Substitutions in a minibinder against a Burkholderiales RND transporter

The target is an RND transporter from Burkholderiales, or possibly one domain of it.

Target sequence: MKHFTTLIATLVTSAAFAQAGPPATEAEVRKVDKDAGKITLKHGEIKNLDMPAMSMVFQVKDKTLLDKVKPGDKVSFTADKIDGAYTVLSIEPAR

Starting binder, 72 residues: SAALLARLSSLIERLRIQIEYAALQIGDFTRGLRTGEIRSRRQILEAIREREETGREIVATIREMRSVAAQL

All structures and effects on binding described here come from computation, and none from experiment.

The first mutant, L45Q in helix 2 of the binder, ranks better than the starting design and becomes the running best. Neither leucine nor glutamine at this position keeps up a contact with the target. Binder Ile17 gains packing against target Met54, but the contacts do not show how the substitution helps.

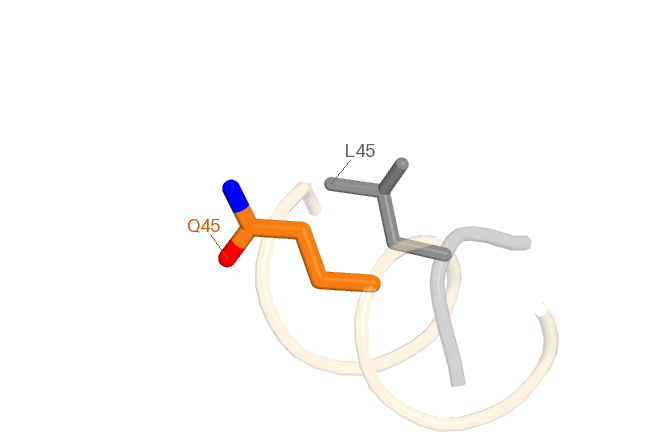
L45Q, with no target residue near enough to draw; close-ups show the old side chain in gray, the new one in orange and any target residues in blue. In every panel, a dashed line is a polar contact in that particular model; the description keeps to bonds found in a majority of the models.

R14H, in helix 1, is expected to reduce affinity relative to the running best. Binder Arg14 forms a salt bridge with target Asp50, hydrogen-bonds to its backbone and lies against Met51 and Pro52. Histidine keeps the hydrogen bond and packing and also reaches target Met54, but this apparently does not offset the loss of the salt bridge and of binder Ile17's contact with Met54.

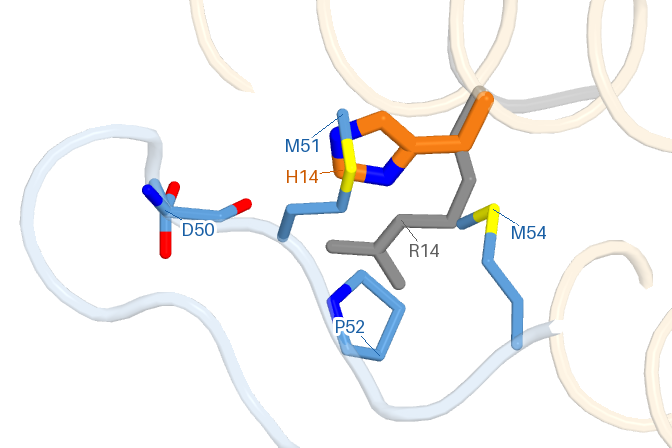
R14H with target Asp50, Met51, Pro52 and Met54.

Q18I, also in helix 1, comes out far behind in the prediction. Binder Gln18 rests against target Met54, whereas the isoleucine mutant cannot be placed reliably on the target. A more hydrophobic side chain is thus not automatically a better partner for methionine.

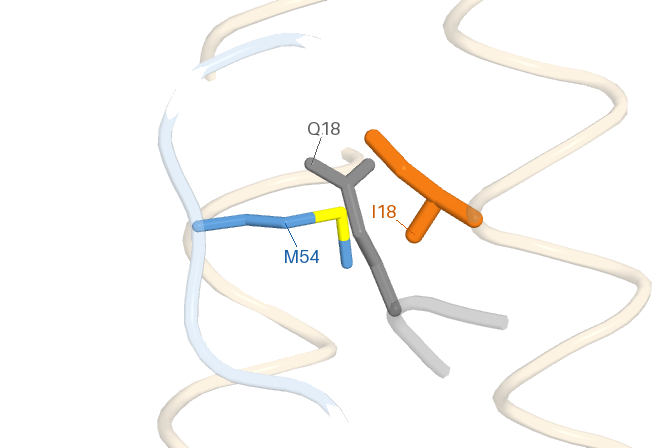
Q18I beside target Met54.

The helix 2 substitution E50W ranks about level with the running best and is not kept. The salt bridge from binder Glu50 to target Arg30 gives way to tryptophan packing against that arginine. Binder Glu53 now pairs with Arg30, which may help compensate.

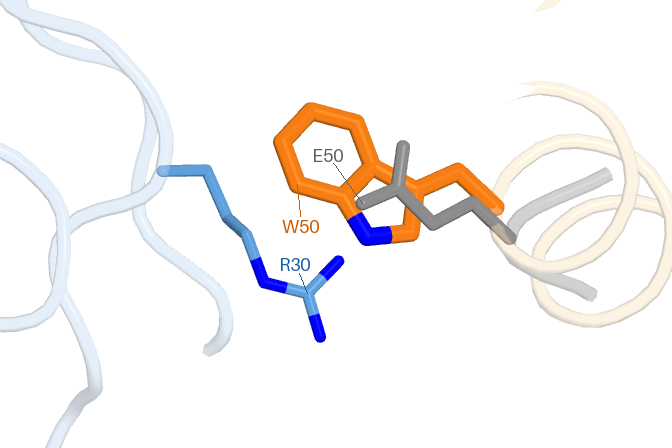
E50W and target Arg30.

R7N, early in helix 1, is predicted to destabilize the complex. Binder Arg7 forms a salt bridge with target Asp50, while the shorter, neutral asparagine makes no lasting contact. The hydrogen bond from binder Ser10 to Asp50 also disappears, suggesting that the arginine helps hold this end of the helix in place.

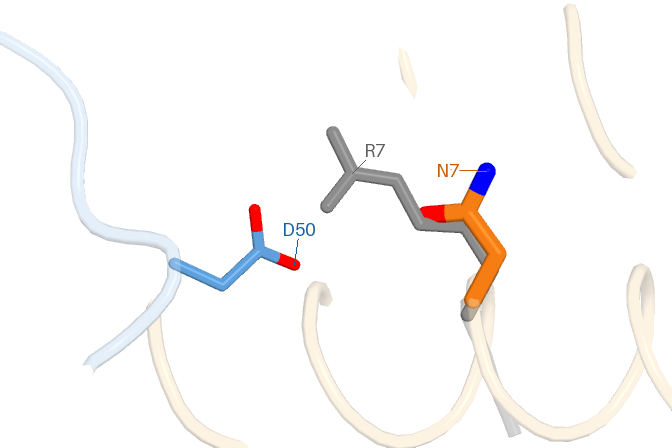
R7N with target Asp50.

Q18Y underperforms severely in silico. In place of binder Gln18's contact with target Met54, there is no dependable binding geometry to inspect. The aromatic ring may fit poorly where a slender, flexible side chain sits.

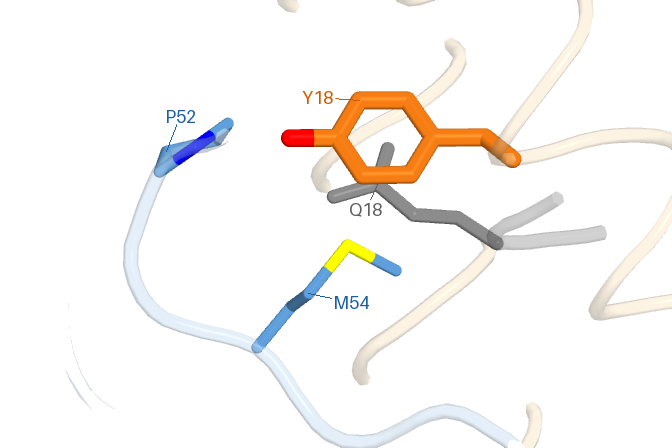
Q18Y near target Pro52 and Met54.

With E50K, the design ranks worse. Lysine replaces the salt bridge to target Arg30 with a nearby positive charge. Binder Glu53 again pairs with Arg30, as in the tolerated tryptophan mutant, so repulsion is a likelier cause than loss of the glutamate alone.

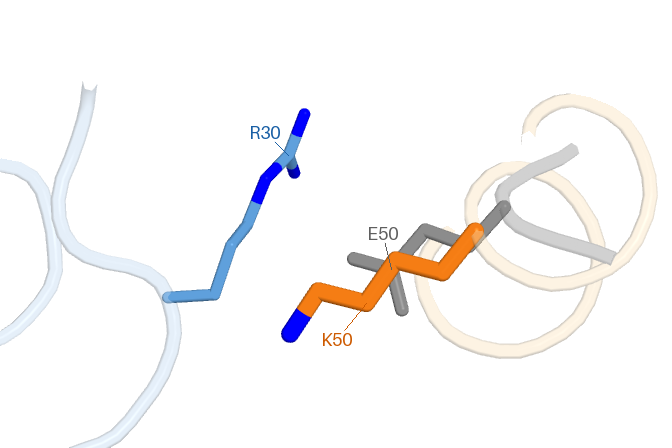
E50K beside target Arg30.

Q18V is expected to reduce affinity sharply. Once more, replacing the glutamine that touches target Met54 leaves the binder's placement uncertain. Valine and isoleucine branch close to the backbone and tyrosine is bulky, so all three may lack the shape and flexibility that this helical position needs.

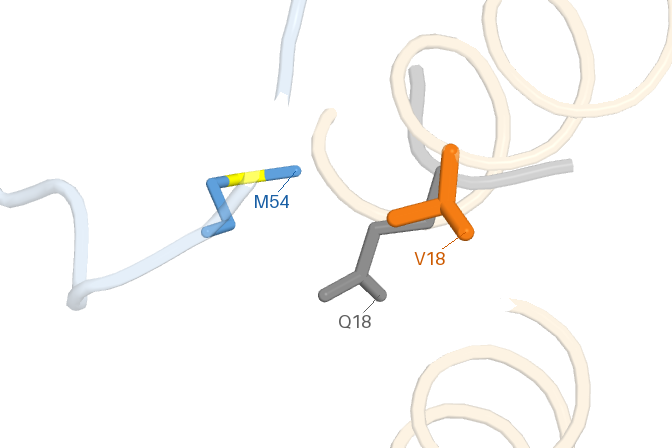
Q18V with target Met54.

R14V comes out ahead in the prediction and joins L45Q in the running best. Valine gives up arginine's polar bonds to target Asp50 but packs against Met51, Pro52 and now Met54. Elsewhere, binder Ser10 gains packing with target Asp50 and binder Tyr21 with target Met56, while binder Glu53 pairs with target Arg30. A compact nonpolar side chain probably suits this hydrophobic patch better than arginine or the polar histidine ring.

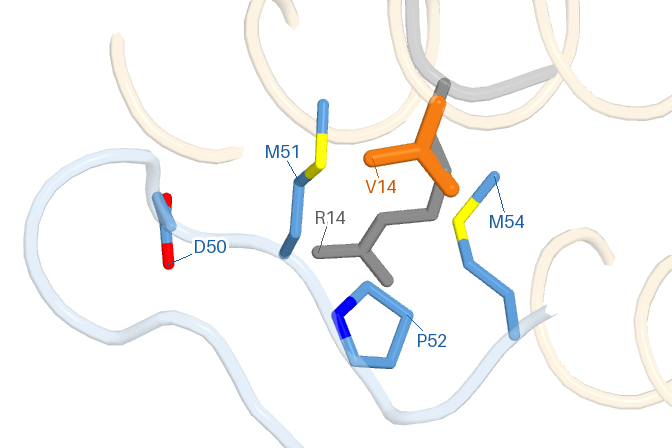
R14V among target Asp50, Met51, Pro52 and Met54.

On this new background, V14M is predicted to destabilize the complex greatly. Binder Val14 fits against target Met51, Pro52 and Met54, but methionine yields no trustworthy arrangement of the two chains. The longer side chain may lack room in the interface as it stands.

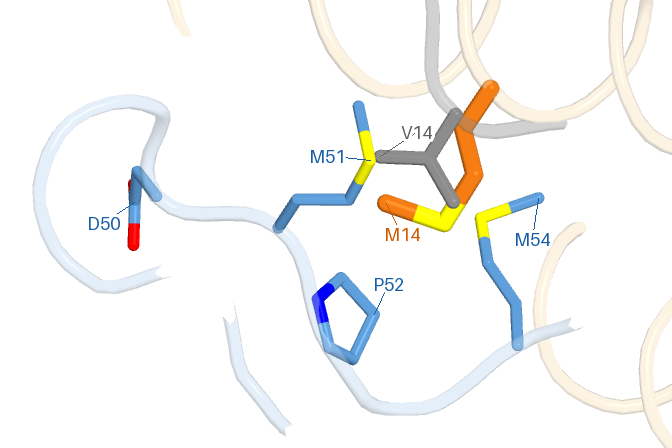
V14M with target Asp50, Met51, Pro52 and Met54.

The helix 1 double mutant L24V/D28S ranks far worse. In the running best, binder Leu24 only grazes target Val57, and binder Asp28 forms a salt bridge with target Lys31. The mutant has no well-defined docking position. Loss of the charge pair is a plausible cause, although the two substitutions cannot be separated.

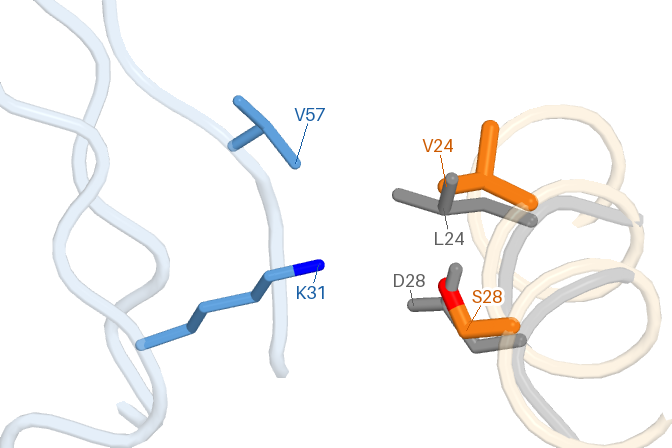
L24V/D28S laid onto the earlier design's pose, with target Lys31 and Val57.

V14M/I17G outperforms the running best in silico, and both helix 1 substitutions are carried forward. Binder Ile17 packs against target Met54, Met56 and Tyr86; in the mutant, the binder shifts and Gly17 forms a backbone-to-backbone hydrogen bond with target Val57, a strand residue. Binder Met14 keeps valine's contacts with target Met51 and Met54 and exchanges Pro52 for Tyr86.

The shift also rearranges polar contacts. Binder Ser10 leaves target Asp50 to hydrogen-bond with Lys81 and Tyr86, binder Arg7 gains a hydrogen bond to the Asp50 backbone, and binder Glu13 loses its salt bridge to Lys81. Because V14M alone ranks far worse, glycine appears to make room for methionine and let the helix approach the strand. I17G is not tested on its own.

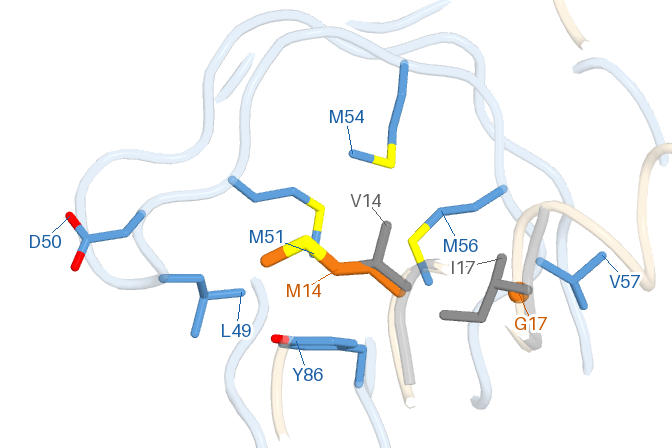
V14M/I17G with the old binder laid onto the new pose, showing target residues including Met51, Met54, Met56, Val57 and Tyr86.

S10Y/E20W, in helix 1, comes out far behind the new running best in the prediction. It replaces binder Ser10, which bonds to target Lys81 and Tyr86, and binder Glu20, which pairs with target Lys38 and lies against Val57. No reliable complex emerges. Crowding by either large ring, or loss of the polar contacts, could be responsible.

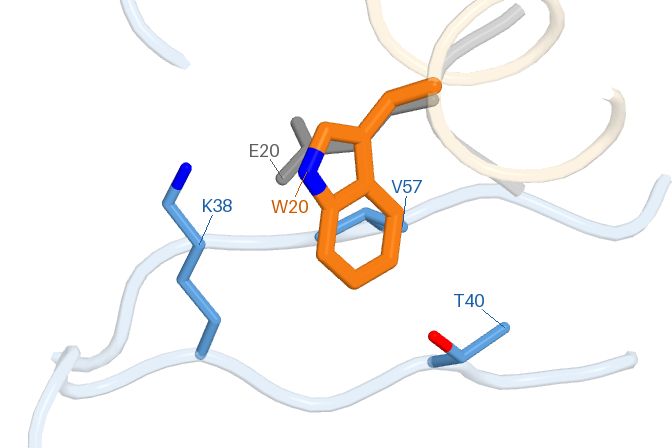
E20W from the double mutant, laid onto the earlier design's pose, with target Lys38, Thr40 and Val57.

A large reduction in affinity is expected for G17N. Binder Gly17 lies close enough to target Val57 for their backbones to bond, and with asparagine the binding mode becomes uncertain. The shifted helix probably leaves little space at a position that earlier held isoleucine.

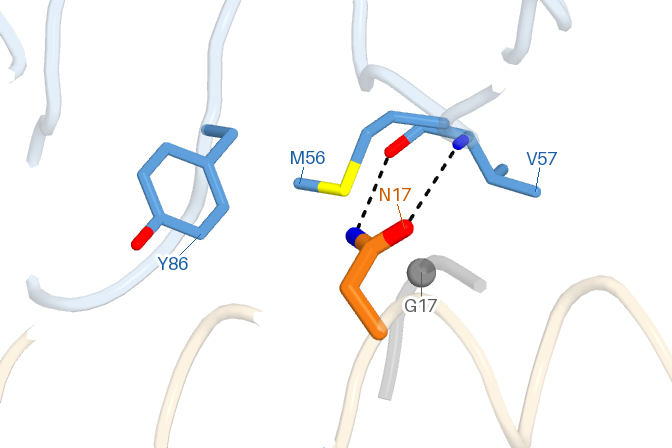
G17N with target Met56, Val57 and Tyr86.

E20K is predicted to destabilize the complex strongly. The charge reversal removes the acidic partner of target Lys38, and the mutant finds no convincing placement. Repulsion between the two lysines may add to the cost of the lost salt bridge.

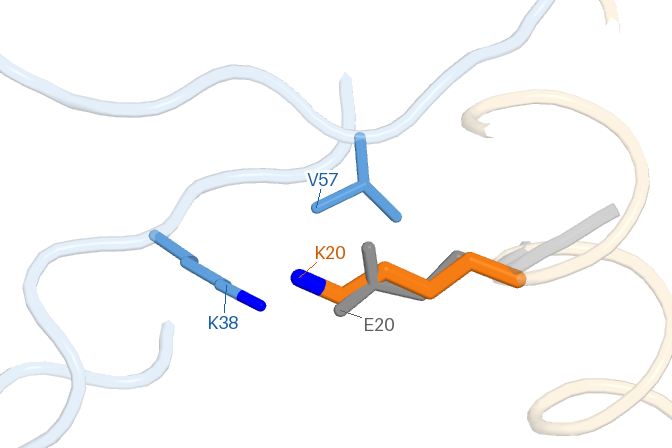
E20K laid onto the earlier design's pose, with target Lys38 and Val57.

G17S underperforms in silico. Serine touches target Met56 but lacks glycine's backbone hydrogen bond to Val57, and binder Tyr21 trades its contact with target Arg30 for one with Met56. Even a small side chain seems to hinder the close approach, although the penalty is smaller than for asparagine.

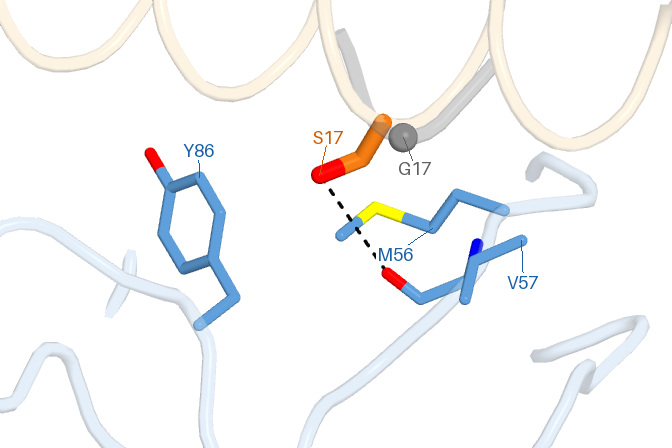
G17S near target Met56, Val57 and Tyr86.

R51L, in helix 2, is expected to enhance affinity and enters the running best. Neither the old nor the new side chain engages the target consistently, so the contacts do not explain the gain. An effect on the binder's own helical packing is possible.

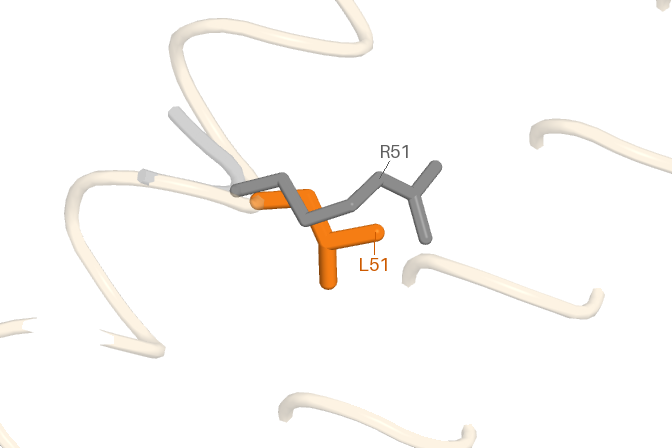
R51L, with no target residue close enough to be drawn.

E20F ranks far worse than the updated running best. Phenylalanine still lies against target Val57 and also packs against Lys38, but cannot form glutamate's salt bridge. Together with E20K, this suggests that the negative charge matters here and that packing cannot replace it.

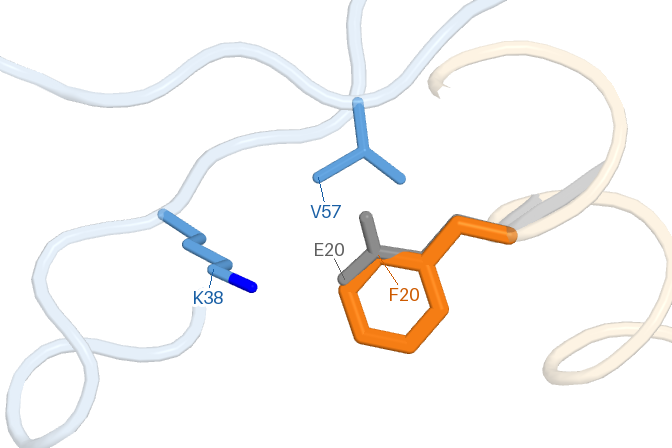
E20F with target Lys38 and Val57.

E57N, in helix 2, comes out behind in the prediction. Binder Glu57 packs against target Met54 and hydrogen-bonds to the Ser55 backbone, whereas asparagine only brushes these residues, probably because it is shorter. Binder Arg16 also ends up near target Lys38, which may add repulsion.

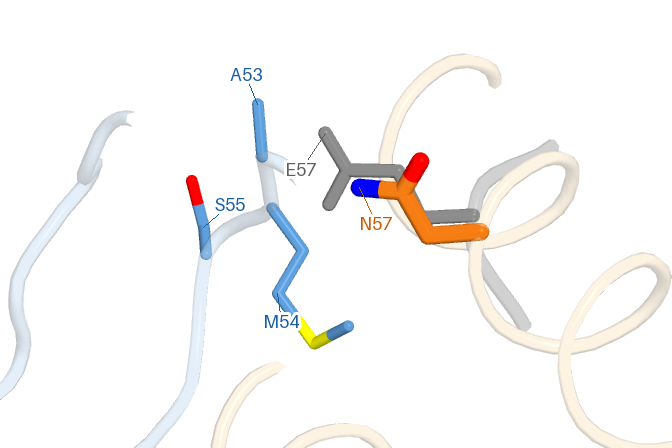
E57N with target Ala53, Met54 and Ser55.

The best design overall is V14M/I17G/L45Q/R51L. It ranks far better than the starting design, and its interface is predicted with confidence.

Final binder sequence: SAALLARLSSLIEMLRGQIEYAALQIGDFTRGLRTGEIRSRRQIQEAIRELEETGREIVATIREMRSVAAQL

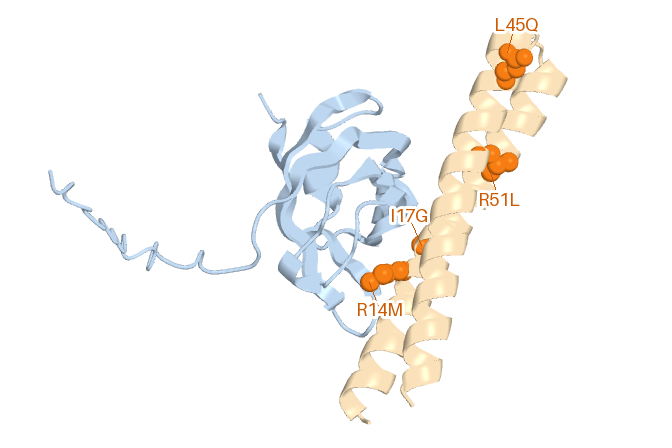
The whole final complex, with the target in pale blue, the binder in pale orange and the side chains that differ from the start as orange spheres.

Against this target, the predictions favor a binder whose helix 1 lies close to the strand carrying target Val57 and covers the neighboring hydrophobic patch. Glycine at binder position 17 permits the backbone hydrogen bond, and methionine at 14 reaches target Met51, Met54 and Tyr86. These choices are linked, since valine is the best residue tried at 14 when isoleucine occupies 17. Binder Gln18, against target Met54, is preferred to every replacement tried, all before the shift. Binder Glu13, Tyr21 and Leu24 add packing, although none is tested individually.

Around this center, the predictions favor complementary polar groups: binder Arg7 with target Asp50, binder Glu20 with target Lys38, and binder Glu57 with the backbone of target Ser55. Support for a small hydrogen-bonding residue at binder position 10 and an acid at 28, opposite target Lys31, comes only from double mutants, and the salt bridge from binder Glu53 to target Lys42 is untested. Binder Gln45 and Leu51 are favored without steady target contacts. The changes to avoid in the binder are a side chain at 17 once the helix has shifted, β-branched or aromatic residues at 18, loss of the acid at 20, a positive charge at 50 facing target Arg30, and shortening of the charged residues at 7 or 57 to asparagine.